# Reading a Designed Interface, One Mutation at a Time

The target is ADP-ribose pyrophosphatase from Parachlamydiales; the sequence shown may be one domain of it.

Target sequence: MMVTAQFYQSEKRRFKMKVGVSLVLFRQEEVLLLRRYNTGIDDGCYVLPMGGVDRDETAIEALVREAKEEVNITVHPDAFELVHTMHRLHHLPDGNYFEQIDLFFKLKYFSGEVKNMEPHKCDEVSFYPLDALPKTTVPFICQALDNIRNGVSYSECGWEKATV

Starting binder sequence: MDDLDDDYAKAVKDARAQLREFFGVDIDDDADADEILEAVRDDPELLELARKILREHFEEWRRRRR

This is the structural model for those sequences.
């Protein structure tokens, strides 16, 4: 099978969207959150442990890597369950925005102990009650967690018209 | 370098902590693998989770108990 230069030029011009993976670790009625620090975006706000899928890795491999890098846990790939997918248009304070597909995986079990492994970009790693998340939890995280609780598998965030 | 006894102890510690802290199971601080499995025997999902946490050393641990 041959691949033409026309195909490669077409692929080069396509819009490409990042894929992010997010860790949903419940402890009874609490969820693991990180507080962002010195990252340049949403600093002082709470998010799930999360990161982008890199070239040459699967979404599950990315989340295994992020779980170890951010919170020190070793995770078997079969411990993840996809529980929500979000198409996010993330608005920045300067008026710019970016798009991302976020995959939210529930973690069923792991090895090791949760701790902050990136204190230069995160100044708190803690469990918070689902019914009392910190007020500075980033809105798309709140939306995802609410959807997960209600069994909603897909949502879109940030696409609302400004006049609606 | 970890040996089989160290790996077993780590797996049992992880299983006790996760079942107690994440699922509210009443498990003694010194419970061994058999006692952990007995504590969750009537909950198939928790039993499966306990076995997966213990799995890499479960068969070796049982072999040593003979």
């Amino acid at each position: 099978m041959m691949v033409t230069a026309q195909f490669y030029q077409s692929e080069k011009r396509r819009f490409k969207m990042k894929v992010g993976v997010s860790l949903v670790l419940f402890r009874q009625e609490e969820v693991l959150l990180l507080r962002r620090y010195n990252t340049g975006i949403d600093d002082g706000c709470y998010v799930l442990p999360m990161g982008g899928v890199d070239r040459d890795e699967t979404a599950i491999e990315a989340l295994v890597r992020e779980a170890k890098e951010e919170v020190n846990i070793t995770v078997h790939p079969d411990a993840f369950e996809l529980v929500h997918t979000m198409h996010r248009l993330h608005h920045l304070p300067d008026g710019n925005y970016f798009e991302q597909i976020d995959l939210f995986f529930k973690l069923k079990y792991f090895s090791g102990e949760v701790k902050n492994m990136e204190p230069h970009k995160c100044d708190e790693v803690s469990f918070y009650p689902l019914d009392a998340l910190p007020k500075t939890t980033v809105p798309f995280i709140c939306q995802a967690l609410d959807n997960i609780r209600n069994g909603v598998s897909y949502s879109e965030c940030g696409w609302e018209k400004a006049t609606v | 370098m970890d040996d089989l006894d160290d790996d077993y102890a780590k797996a049992v510690k992880d299983a006790r902590a996760q079942l107690r802290e994440f699922f509210g199971v009443d498990i003694d601080d010194d419970a061994d693998a058999d006692e952990i499995l007995e504590a969750v025997r009537d909950d198939p999902e928790l039993l499966e989770l306990a076995r997966k946490i213990l799995r890499e050393h479960f068969e070796e641990w049982r072999r040593r108990r003979r």

Nothing here is measured in a lab: the structures are computed, and each mutation's effect is judged from how a structure prediction model rates the interface.

## Step 1: Gln18 to Asn

The model cannot place the starting binder on the target with confidence, so the contacts of Gln18, in the binder's first helix, are unknown. Asn keeps the amide group but is one carbon shorter. What does that small cut do?

Result: Predicted binding is weaker, and the starting design stays the running best. The placement remains uncertain, so no contact can explain the drop. The mutation does show that similar chemistry is not always an equal substitute.

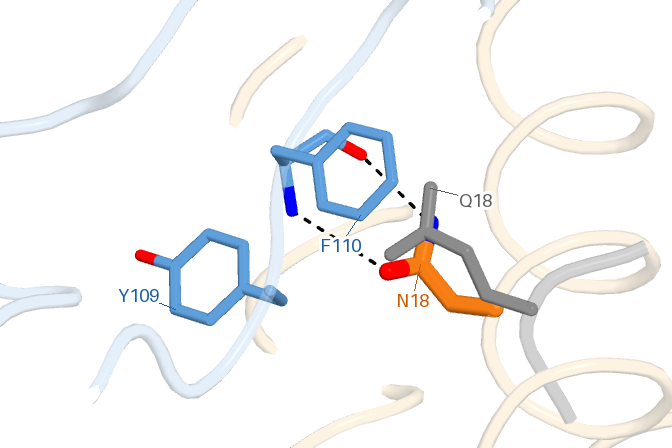
Gln18 to Asn on the binder, with the old side chain in gray, the new one in orange and target residues Tyr109 and Phe110 in blue. Throughout, dashed lines are the polar contacts of just the one model drawn; a bond that most other predictions lack is treated as absent in the text.

## Step 2: Gln18 to Val, with Ile53 to Met

Two mutations now go into the starting design together. Gln18 becomes Val, which has no polar group, and Ile53 in the third helix becomes Met, which is longer and more flexible. Neither old residue has a reliably known contact. Does a greasier pair suit the binder?

Result: The double mutant is predicted to bind more weakly, so the running best is unchanged. The pose is still unreliable, and the two effects cannot be separated.

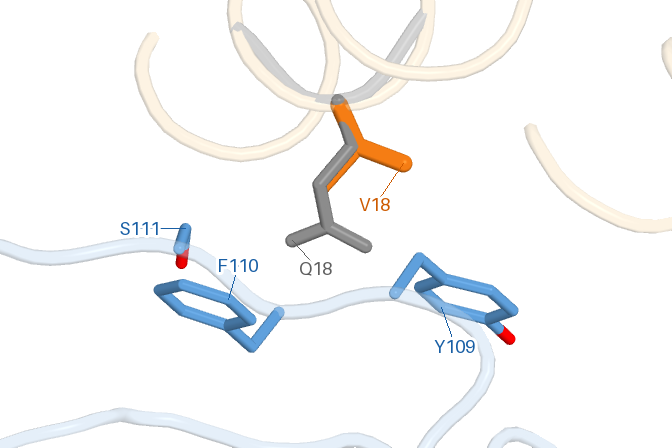
Gln18 to Val, with the old binder laid onto the new pose and target residues Tyr109, Phe110 and Ser111 drawn.

## Step 3: Phe22 to Tyr, with Leu49 to Ile

Phe22 sits in the first helix and Leu49 in the third; their contacts in the starting design are unknown. Tyr adds a hydroxyl to the aromatic ring, while Ile only rearranges Leu's carbons. How much can two such modest mutations change?

Result: Predicted affinity rises by a large margin, and both mutations join the running best. The model now places the binder confidently. Tyr22 lies against the target's Leu25, Arg27, Phe110 and Phe127, and its backbone hydrogen-bonds with the backbone of Gln28. Ile49 rests against the target's Lys108. An aromatic ring plausibly suits this largely nonpolar pocket, but Phe has a ring too, so the contacts do not show why the pair helps so much.

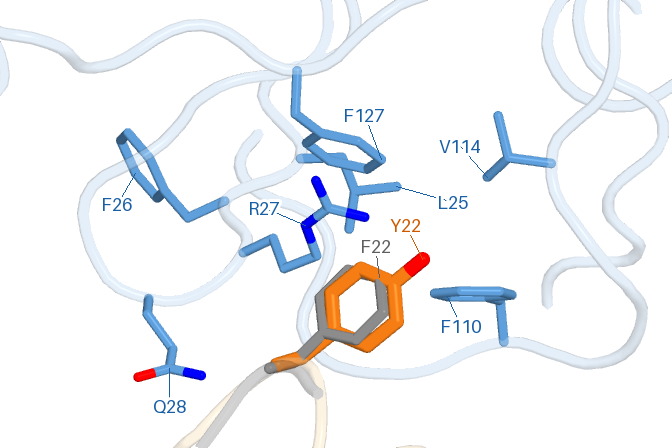
Phe22 to Tyr, with target residues Leu25, Phe26, Arg27, Gln28, Phe110, Val114 and Phe127 drawn.

## Step 4: Glu56 to Phe

In the running best, Glu56 of the third helix makes no steady contact with the target. The mutation replaces its charged side chain with a large aromatic one. Is this a good place for a ring?

Result: The mutant is predicted to bind far more tightly and becomes the running best. Phe56 reaches a broad patch of the target: Thr74, Val75, His76, Tyr109, Phe110 and Ser111. The likely reason is that a large nonpolar ring can cover this partly aromatic surface, which the charged Glu left unused. As the only mutation in this step, it earns the credit.

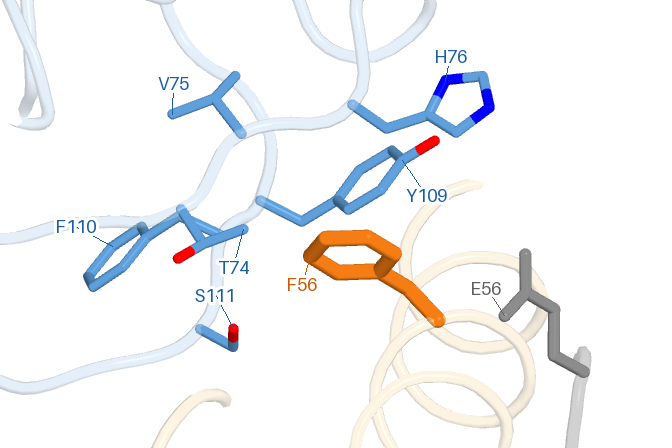
Glu56 to Phe, with the old binder laid onto the new pose and target residues Thr74, Val75, His76, Tyr109, Phe110 and Ser111 drawn.

## Step 5: Tyr8 to Phe, Gln18 to Asn and Glu60 to Val

With a confident pose, the old contacts can be read. Tyr8 has none that is steady. The side chain of Gln18 hydrogen-bonds to the backbone of the target's Phe110 and lies against that residue. Glu60, in the third helix, only grazes Thr74 and Ser111. What happens when all three change?

Result: Predicted binding is much weaker, and the running best stands. Asn18 merely brushes Phe110 and its hydrogen bond is gone, perhaps because the side chain is shorter. Val60 sits more firmly against Ser111, and Phe8 still touches nothing steadily. The lost bond is a reasonable suspect, though the trio does not isolate it.

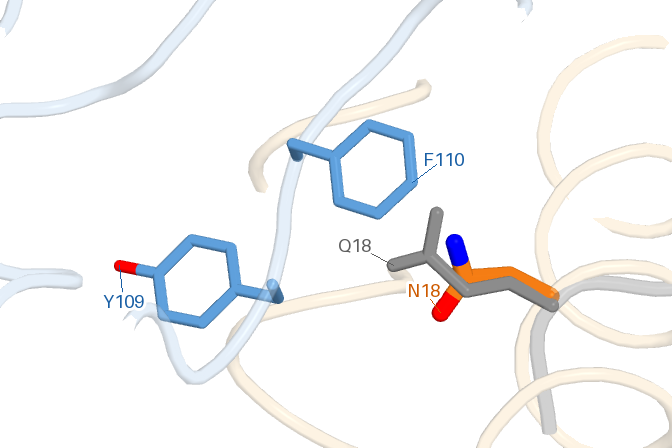
Gln18 to Asn, with target residues Tyr109 and Phe110 drawn.

## Step 6: His57 to Asn

His57, in the third helix, uses its side chain to hydrogen-bond to the backbone of the target's Phe110, and it also rests against Ser111. Asn is polar too, but smaller. Is polarity enough here?

Result: The mutant is predicted to bind more weakly, so His57 stays. Asn57 has only slight contact with Phe110 and Ser111, and the hydrogen bond disappears. Its smaller size probably costs it reach.

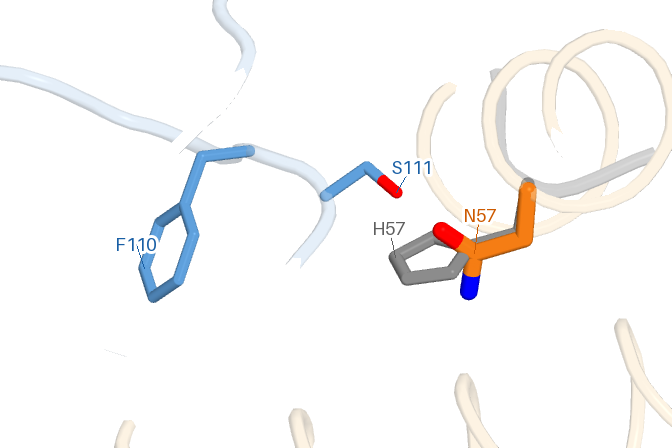
His57 to Asn, with target residues Phe110 and Ser111 drawn.

## Step 7: Glu48 to Asp

Glu48 lies in the third helix without a steady target contact. Asp carries the same negative charge on a shorter side chain. Does the length matter at this position?

Result: Predicted affinity is essentially unchanged, and the running best is kept. Asp48 makes no steady contact either, which fits a position with little direct part in the interface.

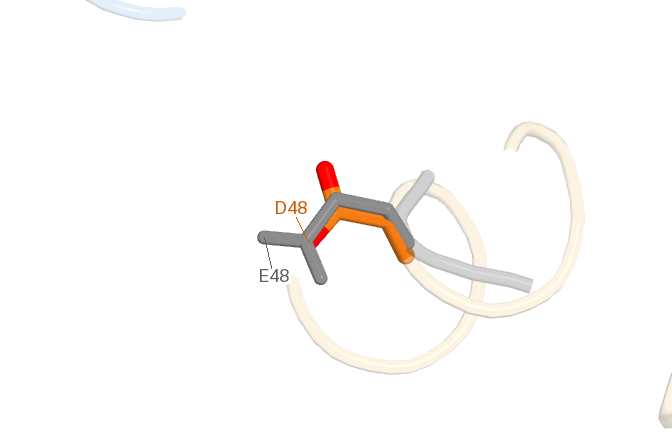
Glu48 to Asp, where no target residue is close enough to be drawn.

## Step 8: Arg64 to His

Near the end of the third helix, Arg64 makes only marginal contact with the target's Ser111. His is shorter and usually carries less positive charge. Is so light a contact worth keeping?

Result: Predicted binding is weaker, and Arg64 remains. His64 has no steady target contact, perhaps because it cannot reach as far. A faint contact can evidently still count in the prediction.

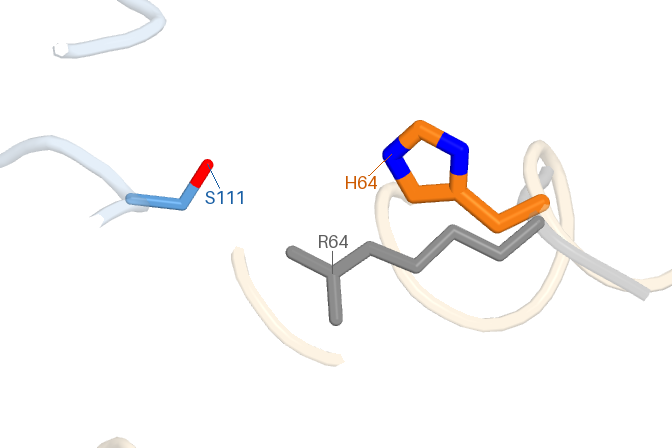
Arg64 to His, with target residue Ser111 drawn.

## Step 9: Arg20 to Tyr, Lys52 to Asn and Glu60 to Lys

Arg20, in the first helix, lightly touches the target's Gln28. Lys52, in the third, lies along Tyr109. Glu60 skims Thr74 and Ser111. This step changes the size or charge of all three. How does the interface take it?

Result: The triple mutant is predicted to bind far more weakly, and none of it is carried forward. Locally little changes: Tyr20 still grazes Gln28, Asn52 still lies against Tyr109, and Lys60 keeps only a slight touch on Ser111. The losses appear at unmutated neighbors. Gln18 no longer rests on Phe110, Phe56 leaves Val75, and His57 loses its hydrogen bond to the Phe110 backbone. Which mutation disturbs them is not clear.

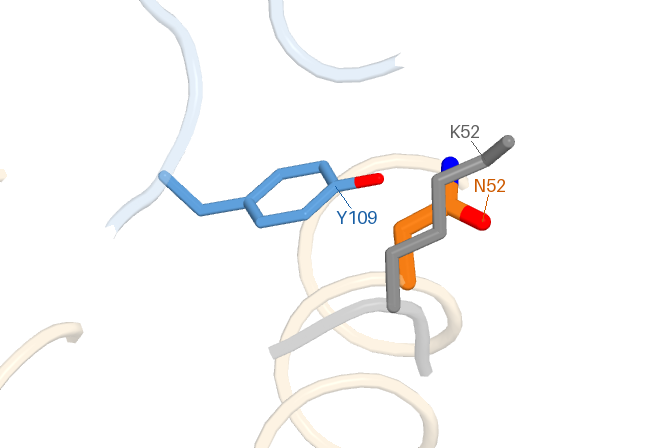
Lys52 to Asn, with target residue Tyr109 drawn.

## Step 10: Tyr22 to Phe, Lys52 to Leu and Glu60 to Arg

Tyr22 returns to Phe, removing the hydroxyl from a ring that touches Leu25, Arg27, Phe110 and Phe127. Lys52, against Tyr109, becomes uncharged Leu. Glu60, with its light touch on Thr74 and Ser111, becomes positive Arg. What does this combination do?

Result: Predicted affinity falls sharply, so the running best is unchanged. Phe22 keeps every listed contact of Tyr22, Leu52 still covers Tyr109, and Arg60 settles more fully on Ser111. Yet Gln18 loses its packing against Phe110, and Phe56 retreats from Thr74 and Val75. The local contacts do not explain the drop or single out a culprit.

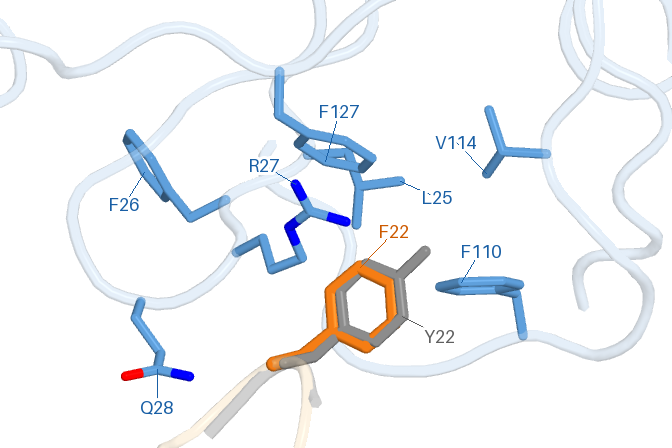
Tyr22 to Phe, with target residues Leu25, Phe26, Arg27, Gln28, Phe110, Val114 and Phe127 drawn.

## Step 11: Phe56 to Val, with Glu60 to Phe

Phe56 covers the patch from Thr74 to His76 and from Tyr109 to Ser111, while Glu60 lightly meets Thr74 and Ser111. Here the ring at 56 gives way to small Val, and a ring appears at 60, four residues along the helix. Can the aromatic group move?

Result: The double mutant is predicted to bind far more weakly, and Phe56 stays. Neither Val56 nor Phe60 makes a steady target contact. His57 also loses its contacts with Phe110 and Ser111, while Lys52 gains a salt bridge with the target's Asp78. Val is probably too small to cover the patch, and the ring at 60 does not replace what is lost.

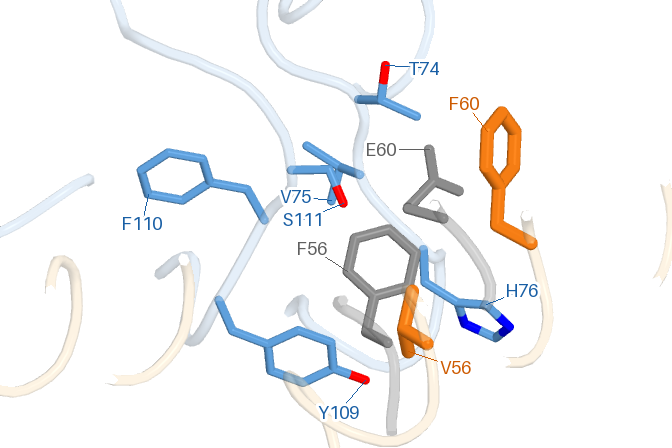
Phe56 to Val and Glu60 to Phe, with target residues Thr74, Val75, His76, Tyr109, Phe110 and Ser111 drawn.

## Step 12: Glu21 to Tyr, Phe23 to Tyr and Lys52 to His

Glu21, in the first helix, forms a salt bridge with the target's Arg27, and its backbone hydrogen-bonds to Gln28. Phe23 slightly touches Gln28 and Lys108, and Lys52 lies on Tyr109. All three now change. Does the binder hold its place?

Result: Predicted binding is much weaker, and the model loses its confident placement. The running best is kept. Tyr21 lacks the negative charge that pairs with Arg27, a plausible part of the problem, but new contacts cannot be read and the three effects stay entangled.

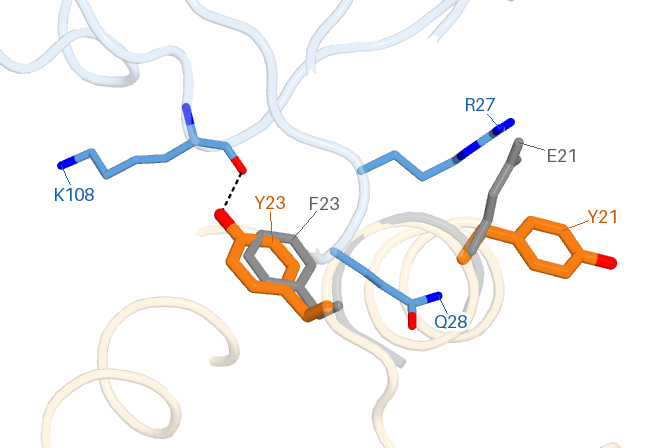
Glu21 to Tyr and Phe23 to Tyr, with target residues Arg27, Gln28 and Lys108 drawn.

## Step 13: Glu21 to Leu, with Phe56 to Leu

Both positions now receive Leu. Glu21 gives up the charge that pairs with Arg27, and Phe56 gives up the ring that spans six target residues. Is a mid-sized nonpolar side chain a fair replacement?

Result: Predicted affinity falls by a large margin, and neither mutation is kept. Leu21 retains the backbone hydrogen bond to Gln28 but not the salt bridge. Leu56 touches only Tyr109, and His57 loses its contacts as well. Lost charge pairing and lost aromatic coverage both fit the result, in unknown shares.

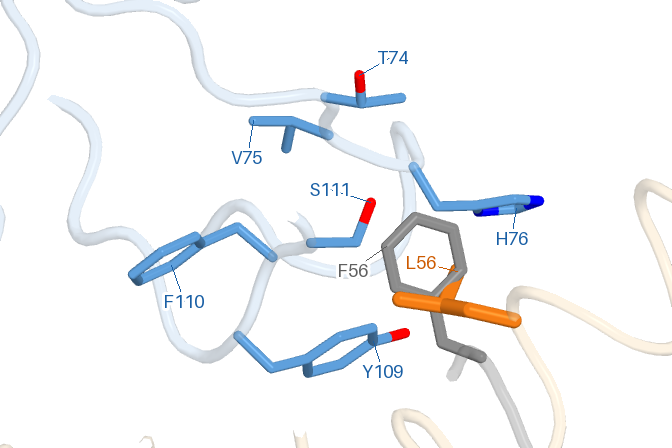
Phe56 to Leu, with target residues Thr74, Val75, His76, Tyr109, Phe110 and Ser111 drawn.

## Step 14: Phe23 to Gln, Ile53 to Gln and His57 to Asn

Phe23 has only light contact with Gln28 and Lys108. Ile53 lies against Tyr109. His57 hydrogen-bonds to the Phe110 backbone and rests on Ser111. Two nonpolar residues become polar, and His57 to Asn is tried again in new company. What does the trio do?

Result: The triple mutant is predicted to bind more tightly, and all three mutations enter the running best. Gln53 keeps its place on Tyr109 and adds a side-chain hydrogen bond to the Phe110 backbone, which may make up for the one His57 gave. Gln23 touches the target as lightly as Phe23 did, and Asn57 has only slight contact. Elsewhere, Glu45 gains a salt bridge with the target's Lys106, while Gln18 loses its packing on Phe110. The gain belongs to the group.

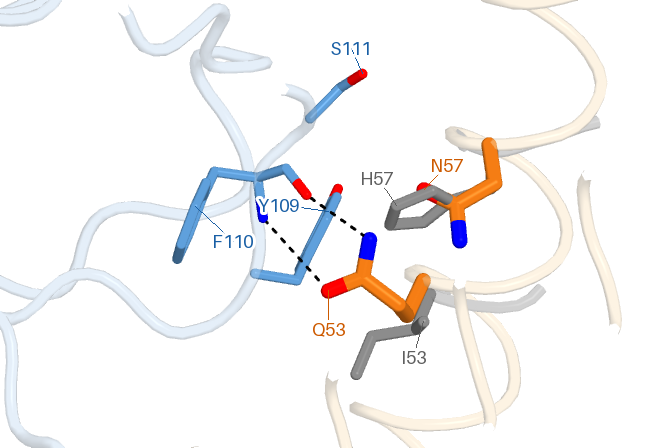
Ile53 to Gln and His57 to Asn, with target residues Tyr109, Phe110 and Ser111 drawn.

## Step 15: Tyr8 to Phe

Tyr8, in the first helix, has no steady target contact. Phe removes only its hydroxyl. Does that group matter when the mutation is made alone?

Result: Predicted binding stays about the same, and Tyr8 is retained. Phe8 has no steady contact either. This makes Tyr8 to Phe an unlikely main cause of the large drop in Step 5.

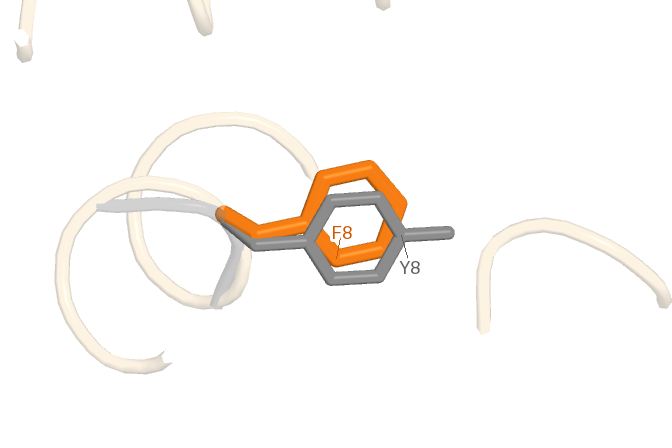
Tyr8 to Phe, where no target residue is close enough to be drawn.

## Step 16: Asp28 to Pro

Asp28 sits in a loop of the binder, without steady contact with the target. Pro removes the charge and stiffens the backbone. Does the loop accept it?

Result: There is no real change in predicted affinity, and the running best keeps Asp28. Pro28 also makes no steady contact, consistent with a position that has little direct influence on the interface.

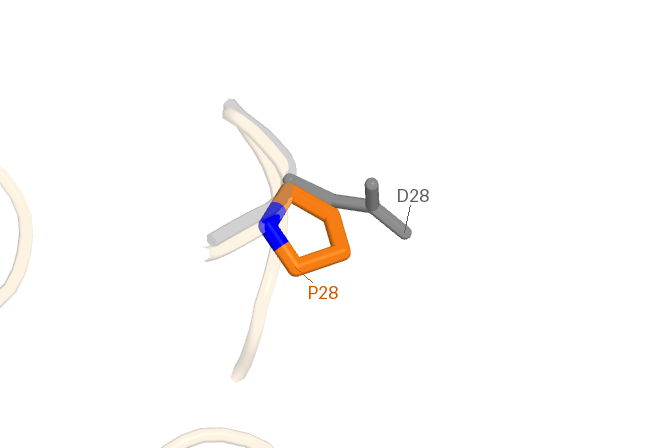
Asp28 to Pro, where no target residue is close enough to be drawn.

## The best design

The overall best is the design reached in Step 14. It carries Phe22 to Tyr, Phe23 to Gln, Leu49 to Ile, Ile53 to Gln, Glu56 to Phe and His57 to Asn, and is predicted to bind far more tightly than the start.

Final binder sequence: MDDLDDDYAKAVKDARAQLREYQGVDIDDDADADEILEAVRDDPELLEIARKQLRFNFEEWRRRRR

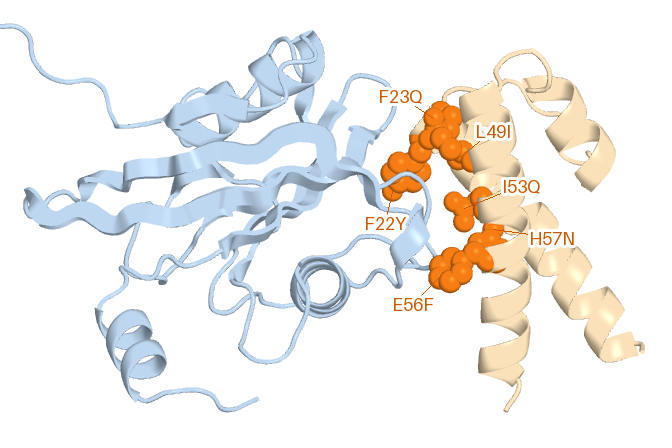
The whole final complex, with the target in pale blue, the binder in pale orange and the side chains that differ from the start as orange spheres.

## What this target wants from a binder

The predictions favor a large aromatic side chain at binder position 56, covering the target's Thr74 to His76 and Tyr109 to Ser111. Phe is clearly preferred to Glu there, and designs with Val or Leu do much worse, though always alongside another mutation. An aromatic residue also suits position 22, beside Leu25, Arg27, Phe110 and Phe127; Tyr is the safer choice, but its advantage over Phe is never isolated.

Around these rings, the predictions favor well-matched polar groups. Glu21 can pair with Arg27, and both replacements that remove its charge sit in much weaker designs. Gln18 reaches the Phe110 backbone; shortening it to Asn is unfavorable even alone. Gln53 can reach that backbone too, in a group that helps. Asn57 is unfavorable alone yet acceptable in that group, so its value depends on its neighbors.

Toward the end of the third helix, Arg64 is better kept than changed to His. Lys52 and Glu60 also deserve caution: every design that changes either is much weaker, but always with other mutations present. Positions 8, 28 and 48 tolerate the single changes tried, so they offer freedom rather than obvious gains.

The main things to avoid are shrinking the ring at 56, removing the negative charge at 21, and changing several contact residues at once without testing them separately.